Scientist: The target is 30S ribosomal protein S30 from Portibacter, possibly just one domain of it: MKIIIESPFTIDEASDQQIREKLHSLEEFKMNITQVFLYFKIDDGEANKVANCEIEIHLPGPVIFASDANKDFMKSFHSAFTKAKRQFLKRKEVLKSN

The starting antibody Fv, numbered sequentially along each chain, is: VH: DVQLQESGPGLVKPSQSLSLTCSVTGYSLNDRGIWNWIRQFPGNKLEWMGYILRFGGTHYNPSLKNRVSITRDTSKNQFFLKLNSVTAEDTARYYCTRDRRAIDYWGQGTLVTVSA VL: DIVMTQSQKFMSTSVGDRVSITCKASQNINGAVAWYQQKPGQSPKLLIYSASSRQTGVPDRFTGSGSGTDFTLTINNMKSEDLADYFCQQYNGDYDTFGAGTKLELK

Here is the predicted structure of the unmutated complex.
């Protein structure tokens, strides 16, 4: 599957590798993922900057979308990924029971 | 409604640069999407040239890597193609496109002829 | 590069027929296939994405199928407005590539 990462800040090599490994782990479920988009943006809150992470998973049927925010961009990714994976697995269960 | 319109010179001399503008209405370049340049040669063969993303990240066809650049002006909601050192083999109809799941919007295309 | 092969350059057909256009990828592309219709003097139009998902506004007589390396666009109950060039495209690799196209003509 093709992974596209877009970020307004530089992502270090180790973090990039962890992100890609985590996203590739979804391939084991054989859901025909065509593309995954990962978007980071910086939201300036009144108190602190946060990194928002948005994940789009493209596969047959509707796109799976999830997002979350944290001061730590890797924590925002892991949280968004957990939300996306939950939706992804729920769709797999619906297809299996049909 | 999303609309894409290509503009630029229709005739370019060999060894010069081809420069095109894509004007986008009905959708912001800052929203999700991939903004491509695609060309169609005489004989109808289609070639993907490259894209630019909403934060300015670019990716190019390796056959064109050293000759092609894609840039944007988000204040005008436009993105641009520059192709250097053109030859007659670069004569084609050039399209700008939006890609969300696949290429769902195409401009009308502009013919560029490379001739002495 | 992932090569997309449309072995049928031309196909003769009649109104009302069922037509199948094939596209073969040089490697597994995980269903990342789109099909485009191009009528003379017009820009390509998206018909099918993700191998089998129909784009909004595309008639249900157009269906996409296939997996792995072998993909098919089928037109059921062929109509005269369906006479066009048809292109497959893969978007699984680092660089998008298109098939050479298949032209539908009347018998």
């Amino acid at each position: 599957m093709k992974i596209i990462i877009e970020s307004p800040f530089t992502i270090d090599e180790a973090s990039d590798q962890q992100i890609r490994e985590k996203l590739h782990s979804l391939e084991e479920f054989k859901m025909n993922i065509t593309q995954v988009f990962l978007y980071f943006k910086i939201d300036d809150g009144e108190a602190n900057k946060v990194a928002n992470c948005e994940i789009e998973i493209h596969l047959p049927g509707p796109v799976i979308f999830a997002s979350d925010a944290n001061k730590d961009f890797m924590k925002s990714f892991h949280s968004a990924f957990t939300k996306a994976k939950r939706q992804f697995l729920k769709r797999k269960e619906v297809l299996k029971s049909n | 409604d999303v609309q894409l319109q290509e503009s630029g010179p229709g005739l370019v001399k060999p060894s010069q640069s081809l420069s095109l503008t894509c004007s986008v209405t009905g959708y912001s370049l800052n929203d999700r999407g991939i903004w491509n340049w695609i060309r169609q040669f005489p004989g109808n063969k289609l070639e993907w040239m490259g894209y630019i993303l909403r934060f300015g990240g670019t990716h190019y066809n390796p056959s064109l890597k050293n000759r092609v650049s894609i840039t944007r002006d988000t204040s005008k909601n436009q993105f641009f193609l520059k192709l250097n050192s053109v030859t007659a083999e670069d004569t084609a109809r050039y399209y700008c496109t939006r890609d969300r799941r696949a290429i769902d919007y195409w401009g009308q295309g502009t013919l560029v002829t490379v001739s002495a | 590069d992932i090569v997309m092969t449309q072995s049928q350059k031309f196909m003769s057909t009649s109104v009302g027929d069922r037509v199948s256009i094939t596209c073969k990828a040089s490697q597994n592309i995980n269903g990342a296939v789109a099909w485009y219709q191009q009528k003379p003097g017009q820009s390509p139009k998206l018909l099918i994405y993700s191998a089998s998902s129909r784009q909004t506004g595309v008639p249900d007589r157009f269906t996409g199928s296939g997996s792995g390396t072998d993909f098919t666009l089928t037109i059921n109950n062929m109509k005269s407005e369906d006479l066009a060039d048809y292109f497959c495209q893969q978007y699984n690799g680092d660089y998008d590539t298109f098939g050479a196209g298949t032209k539908l003509e009347l018998k």

Colleague: Every structure and every effect on binding here is a computed prediction, not a measurement.

Scientist: The first round puts tyrosine in place of VH Phe55, which lies against target Glu6, Ser7 and Pro8. Does that leave predicted binding unchanged?

Colleague: No, it goes up, so this becomes the parent sequence, the best so far. The ring keeps those neighbours, though its backbone hydrogen bond to Glu6 disappears, and VL Asn92 gains one to the backbone of target Ile33. Nothing local explains the gain.

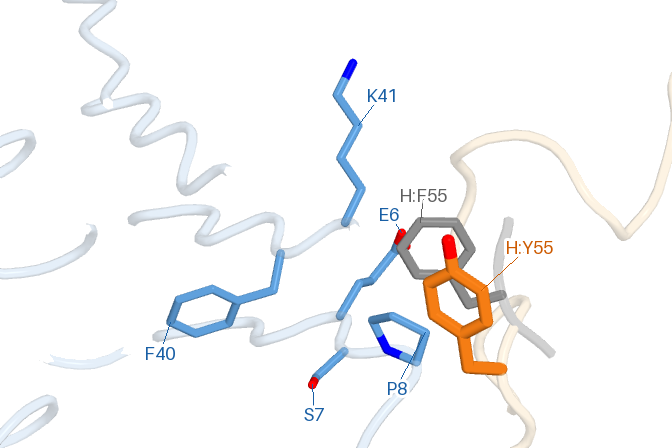
Tyrosine in place of VH Phe55 near target Glu6, Ser7 and Pro8, with the old side chain gray, the new orange and target residues blue. Each close-up shows one of several predicted models, with close polar atoms joined by dashes; some don't hold up in repeat predictions, and the text doesn't count them.

Scientist: VH Tyr51, in CDR-H2, rests on target Ile4. Does isoleucine there give the target a stronger predicted partner?

Colleague: No, a far weaker one. Isoleucine makes no steady contact, the pose shifts, and VH Arg32 loses its salt bridge to target Glu54. Tyrosine may help hold the binding site in shape.

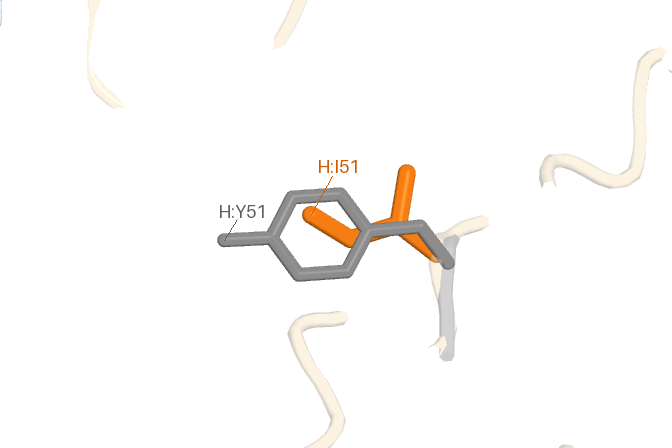
Isoleucine in place of VH Tyr51, with the old binder laid onto the new pose.

Scientist: Should phenylalanine in place of that same Tyr51 be considered a predicted downgrade?

Colleague: Yes, a large one, with no reliable pose. Only the hydroxyl is missing, so it seems to matter, although the contact with Ile4 doesn't show why. Tyr51 stays.

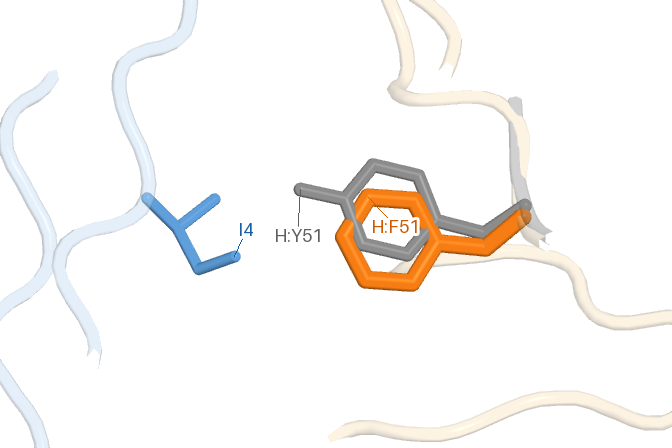
Phenylalanine in place of VH Tyr51 near target Ile4, overlaid on the parent pose.

Scientist: VL Gly31, in CDR-L1, only grazes target Thr34. Which way, if any, would proline move predicted binding?

Colleague: Sharply downward, and the complex can't be placed with confidence. Proline restricts the backbone and removes an amide hydrogen, which this loop may not tolerate.

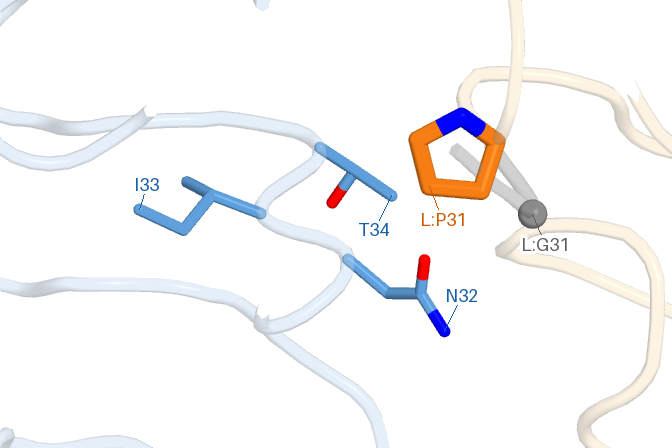
Proline in place of VL Gly31 near target Asn32, Ile33 and Thr34.

Scientist: VL Asp96, in CDR-L3, forms a salt bridge with target Lys2. Predict what tyrosine there does to engagement.

Colleague: Probably weaker engagement. Tyrosine hydrogen-bonds to Lys2, but the charge pairing is gone, as is the backbone bond between VL Asn92 and Lys2. The lysine seems to prefer an acidic partner, so Asp96 stays.

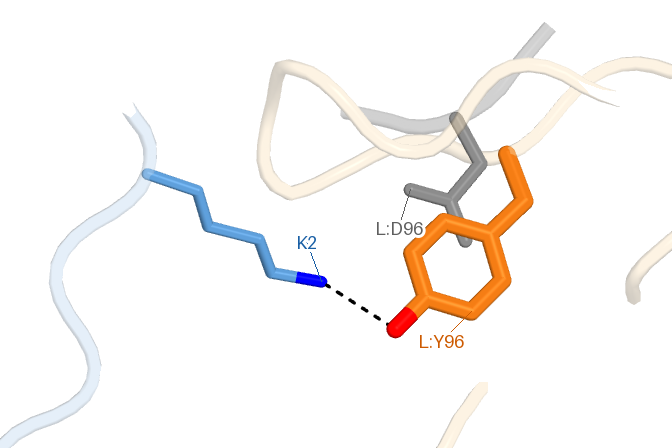
Tyrosine in place of VL Asp96 near target Lys2.

Scientist: Back to VL Gly31 and its faint contact with target Thr34. Is predicted binding lower or higher with alanine?

Colleague: Higher, and alanine joins the parent sequence. It nestles against target Asn32 and Pro60. A methyl group probably fills a small gap without proline's demands on the backbone.

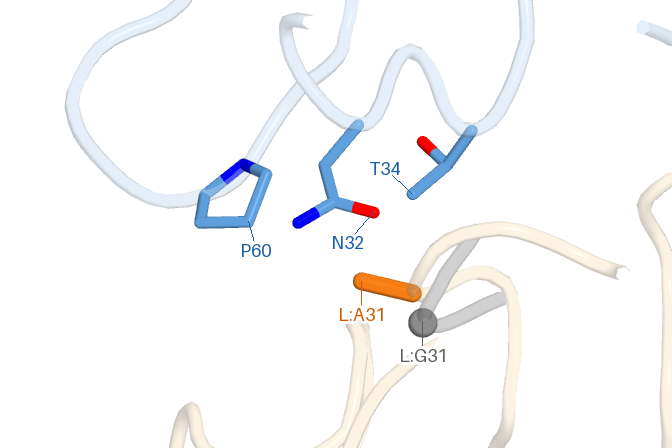
Alanine in place of VL Gly31 near target Asn32, Thr34 and Pro60.

Scientist: VH Arg100, in CDR-H3, just brushes target Gln35, Phe37 and Glu56. Does isoleucine leave predicted binding unchanged?

Colleague: No, it falls steeply. Isoleucine hardly reaches target His58, and neighbouring VH Arg101 loses its backbone hydrogen bond to Gln35. Despite its light contacts, Arg100 may supply useful charge near Glu56 or support the loop.

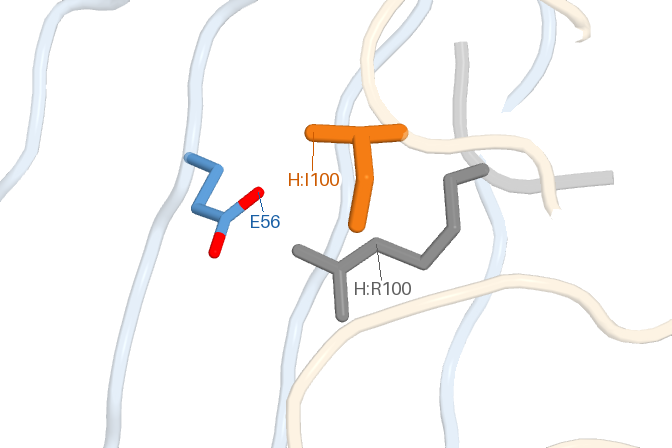
Isoleucine in place of VH Arg100 near target Glu56.

Scientist: VL Asn92 makes a backbone-to-backbone hydrogen bond with target Lys2. Does tyrosine there make a stronger predicted partner?

Colleague: Yes, and it is carried forward. The backbone bond survives, while tyrosine lies against target Met1 and hydrogen-bonds to both its backbone and target Glu27. VL Asn30 also gains a bond to Glu27. A longer ring with a polar tip appears to reach partners that asparagine cannot.

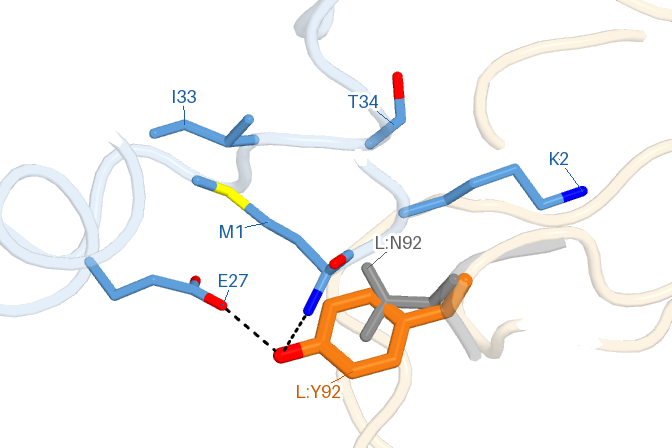
Tyrosine in place of VL Asn92 near target Met1, Lys2, Glu27, Ile33 and Thr34.

Scientist: This round combines tyrosine in place of VH Arg32, aspartate in place of VH Arg54 and methionine in place of VL Ala31. Arg32 touches target Tyr39 and pairs with Glu54 and Glu56, Arg54 pairs with target Glu6, and Ala31 meets target Asn32 and Pro60. Is that a predicted downgrade?

Colleague: Yes, a severe one, with no trustworthy pose. Removing two positive charges and adding a negative one beside glutamates is a plausible cause, but no single change can be blamed.

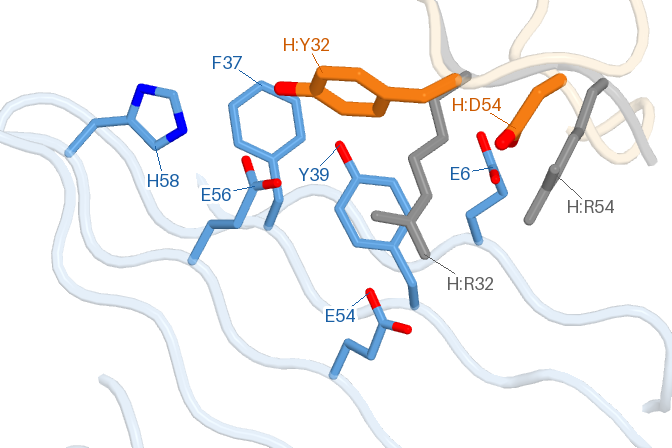
Tyrosine and aspartate in place of VH Arg32 and Arg54 near target Glu6, Tyr39, Glu54 and Glu56, overlaid on the parent pose.

Scientist: VH Tyr55 sits against target Glu6, Ser7 and Pro8. Which way would a return to phenylalanine move predicted binding?

Colleague: It stays about level, so the parent sequence keeps tyrosine. Both rings touch the same residues. Despite the first round, the hydroxyl seems to add little in this background.

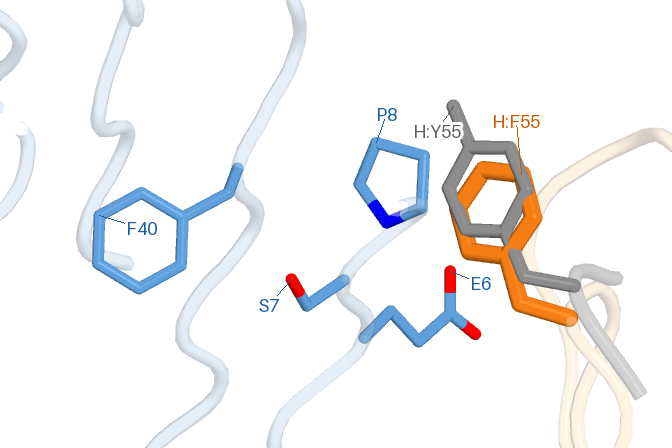
Phenylalanine in place of VH Tyr55 near target Glu6, Ser7, Pro8 and Phe40.

Scientist: VH Arg54 leans on target Glu6 and forms a salt bridge with it. Predict the consequence of isoleucine there.

Colleague: Probably no real change in engagement, and arginine stays. Isoleucine still touches Glu6, and both it and VH Tyr55 gain backbone hydrogen bonds to that residue. These may offset the lost salt bridge.

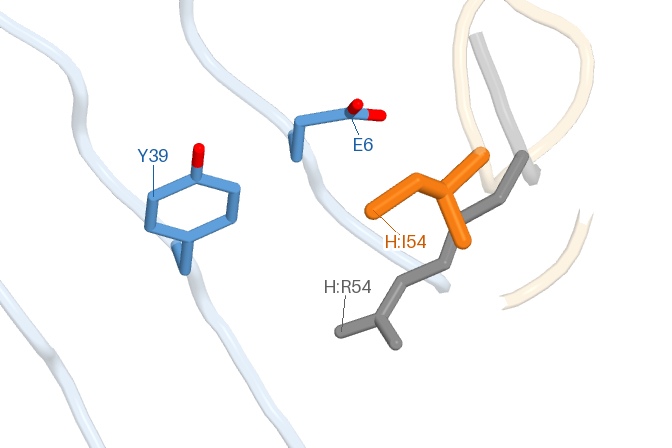
Isoleucine in place of VH Arg54 near target Glu6 and Tyr39.

Scientist: VL Asn30 touches target Asn32 and hydrogen-bonds to Glu27 and the Ile33 backbone. Is predicted binding lower or higher with histidine?

Colleague: Much lower. Histidine keeps the contact with Asn32 but makes neither hydrogen bond, and VL Ala31 loses touch with Asn32. The small amide probably has a geometry the ring cannot copy.

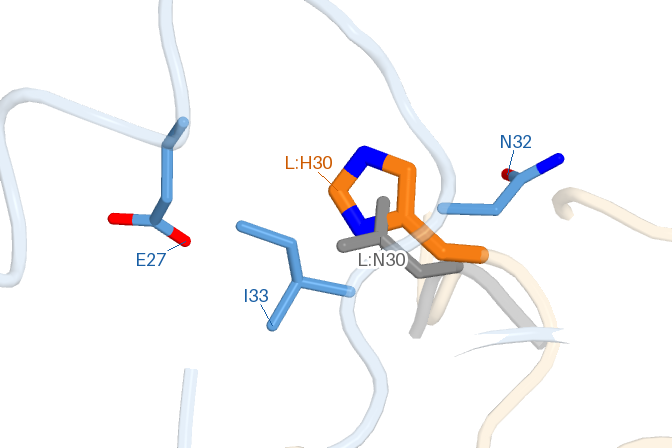
Histidine in place of VL Asn30 near target Glu27, Asn32 and Ile33.

Scientist: VL Ala31 lies against target Asn32 and Pro60. Does tyrosine there leave predicted binding unchanged?

Colleague: No, it goes down. Tyrosine touches the same pair, but VL Asn30 loses its bond to target Glu27, and VH Arg32 its salt bridge to target Glu56. The extra bulk may nudge the interface out of alignment.

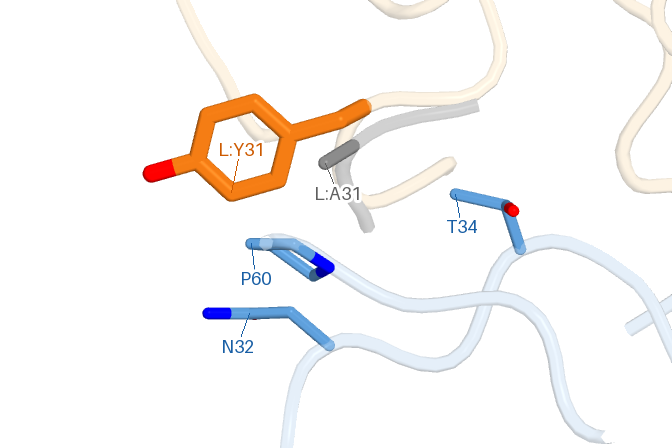
Tyrosine in place of VL Ala31 near target Asn32, Thr34 and Pro60.

Scientist: Now take lysine in place of VH Arg32, threonine in place of VL Ser52 and aspartate in place of VL Ser53. The arginine contacts target Tyr39, Glu54 and Glu56, while neither CDR-L2 serine has a steady contact. Is this a stronger predicted partner?

Colleague: Yes, and all three enter the parent sequence. Lysine keeps the Tyr39 contact and both salt bridges. Thr52 grazes target Pro60, and Asp53 rests on it and hydrogen-bonds to the target's Gly61 backbone. VH Arg101 trades its bond to target Gln35 for bonds to His58 and the backbones of Leu59 and Gly61, while VH Tyr51 lets go of target Ile4. A better grip on the Pro60 loop may explain the gain, but the credit can't be divided among the changes.

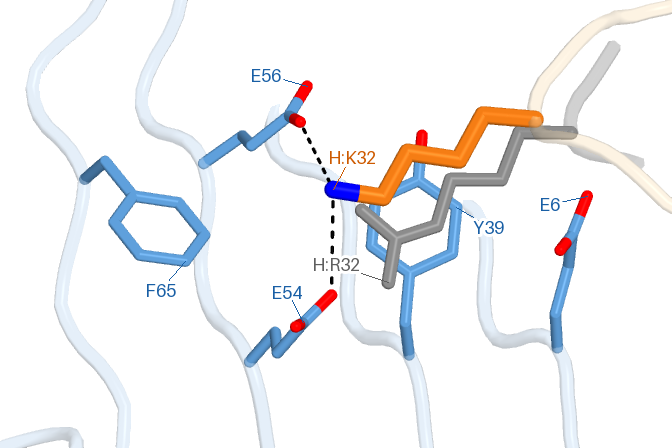
Lysine in place of VH Arg32 near target Glu6, Tyr39, Glu54, Glu56 and Phe65.

Scientist: Consider tryptophan in place of VH Arg54, tyrosine in place of VH Arg100 and arginine in place of VL Ala31. The old arginines pair with target Glu6 and Glu56 respectively, and the alanine meets target Asn32 and Pro60. Should we expect a downgrade?

Colleague: Yes, a large predicted one, and no dependable pose emerges. Losing Arg100 and enlarging Ala31 each hurt earlier, so both are suspects, but this round isolates neither.

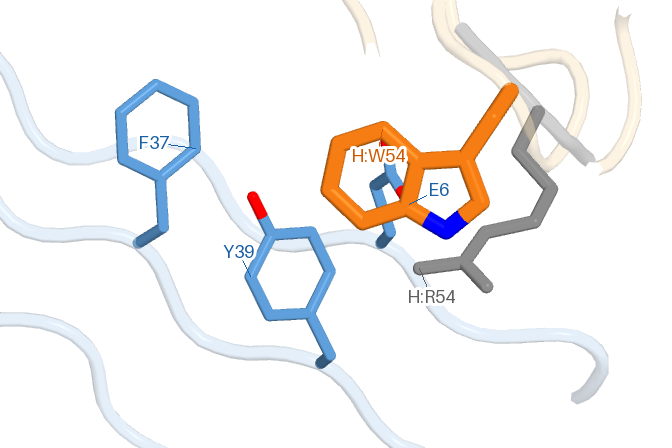
Tryptophan in place of VH Arg54 near target Glu6, Phe37 and Tyr39, overlaid on the parent pose.

Scientist: VL Ala32 sits against target Thr34. In what direction would leucine move predicted binding?

Colleague: Far downward, leaving no convincing pose. There is probably too little room beside Thr34 for a bulky, branched side chain.

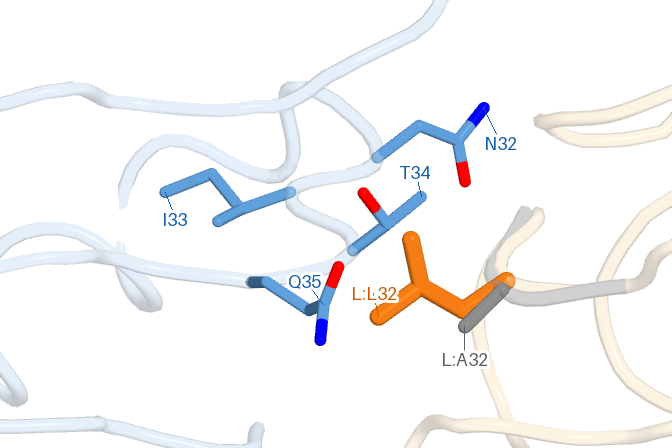
Leucine in place of VL Ala32 near target Asn32, Ile33, Thr34 and Gln35, overlaid on the parent pose.

Scientist: Which design comes out best overall?

Colleague: The one carrying VH Lys32 and Tyr55 with VL Ala31, Thr52, Asp53 and Tyr92. It is predicted to bind far better than the start, with a confidently modelled interface: VH: DVQLQESGPGLVKPSQSLSLTCSVTGYSLNDKGIWNWIRQFPGNKLEWMGYILRYGGTHYNPSLKNRVSITRDTSKNQFFLKLNSVTAEDTARYYCTRDRRAIDYWGQGTLVTVSA VL: DIVMTQSQKFMSTSVGDRVSITCKASQNINAAVAWYQQKPGQSPKLLIYSATDRQTGVPDRFTGSGSGTDFTLTINNMKSEDLADYFCQQYYGDYDTFGAGTKLELK

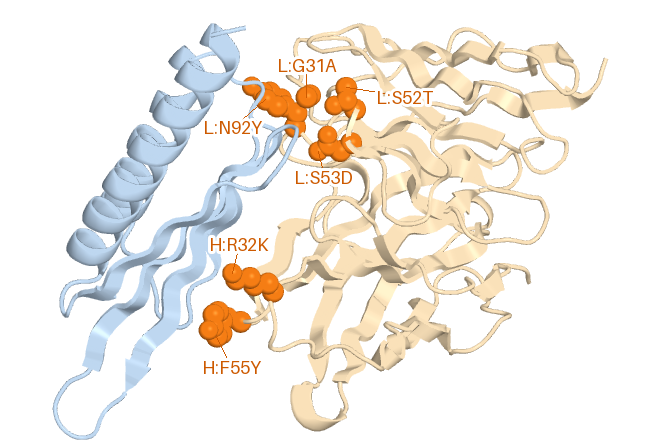
The final complex, with the target pale blue, the binder pale orange and side chains that differ from the start as orange spheres.

Scientist: So what does this target want from a binder?

Colleague: The predictions favor positive charge at VH 32 and 100, facing target Glu54 and Glu56, and an acid at VL 96 for target Lys2. They favor tyrosine at VL 92 for target Met1 and Glu27, asparagine at VL 30 for the target's Ile33 backbone, and small alanines at VL 31 and 32 against target Asn32, Thr34 and Pro60. VH Arg101 and VL Asp53 hold the target loop around Pro60, though neither is tested alone.

There is some freedom near target Glu6, where VH 55 takes either tyrosine or phenylalanine and VH 54 either arginine or isoleucine. The predictions argue against replacing VH Tyr51, putting proline at VL 31, adding bulk at VL 30 to 32, or giving up the charges at VH 100 and VL 96.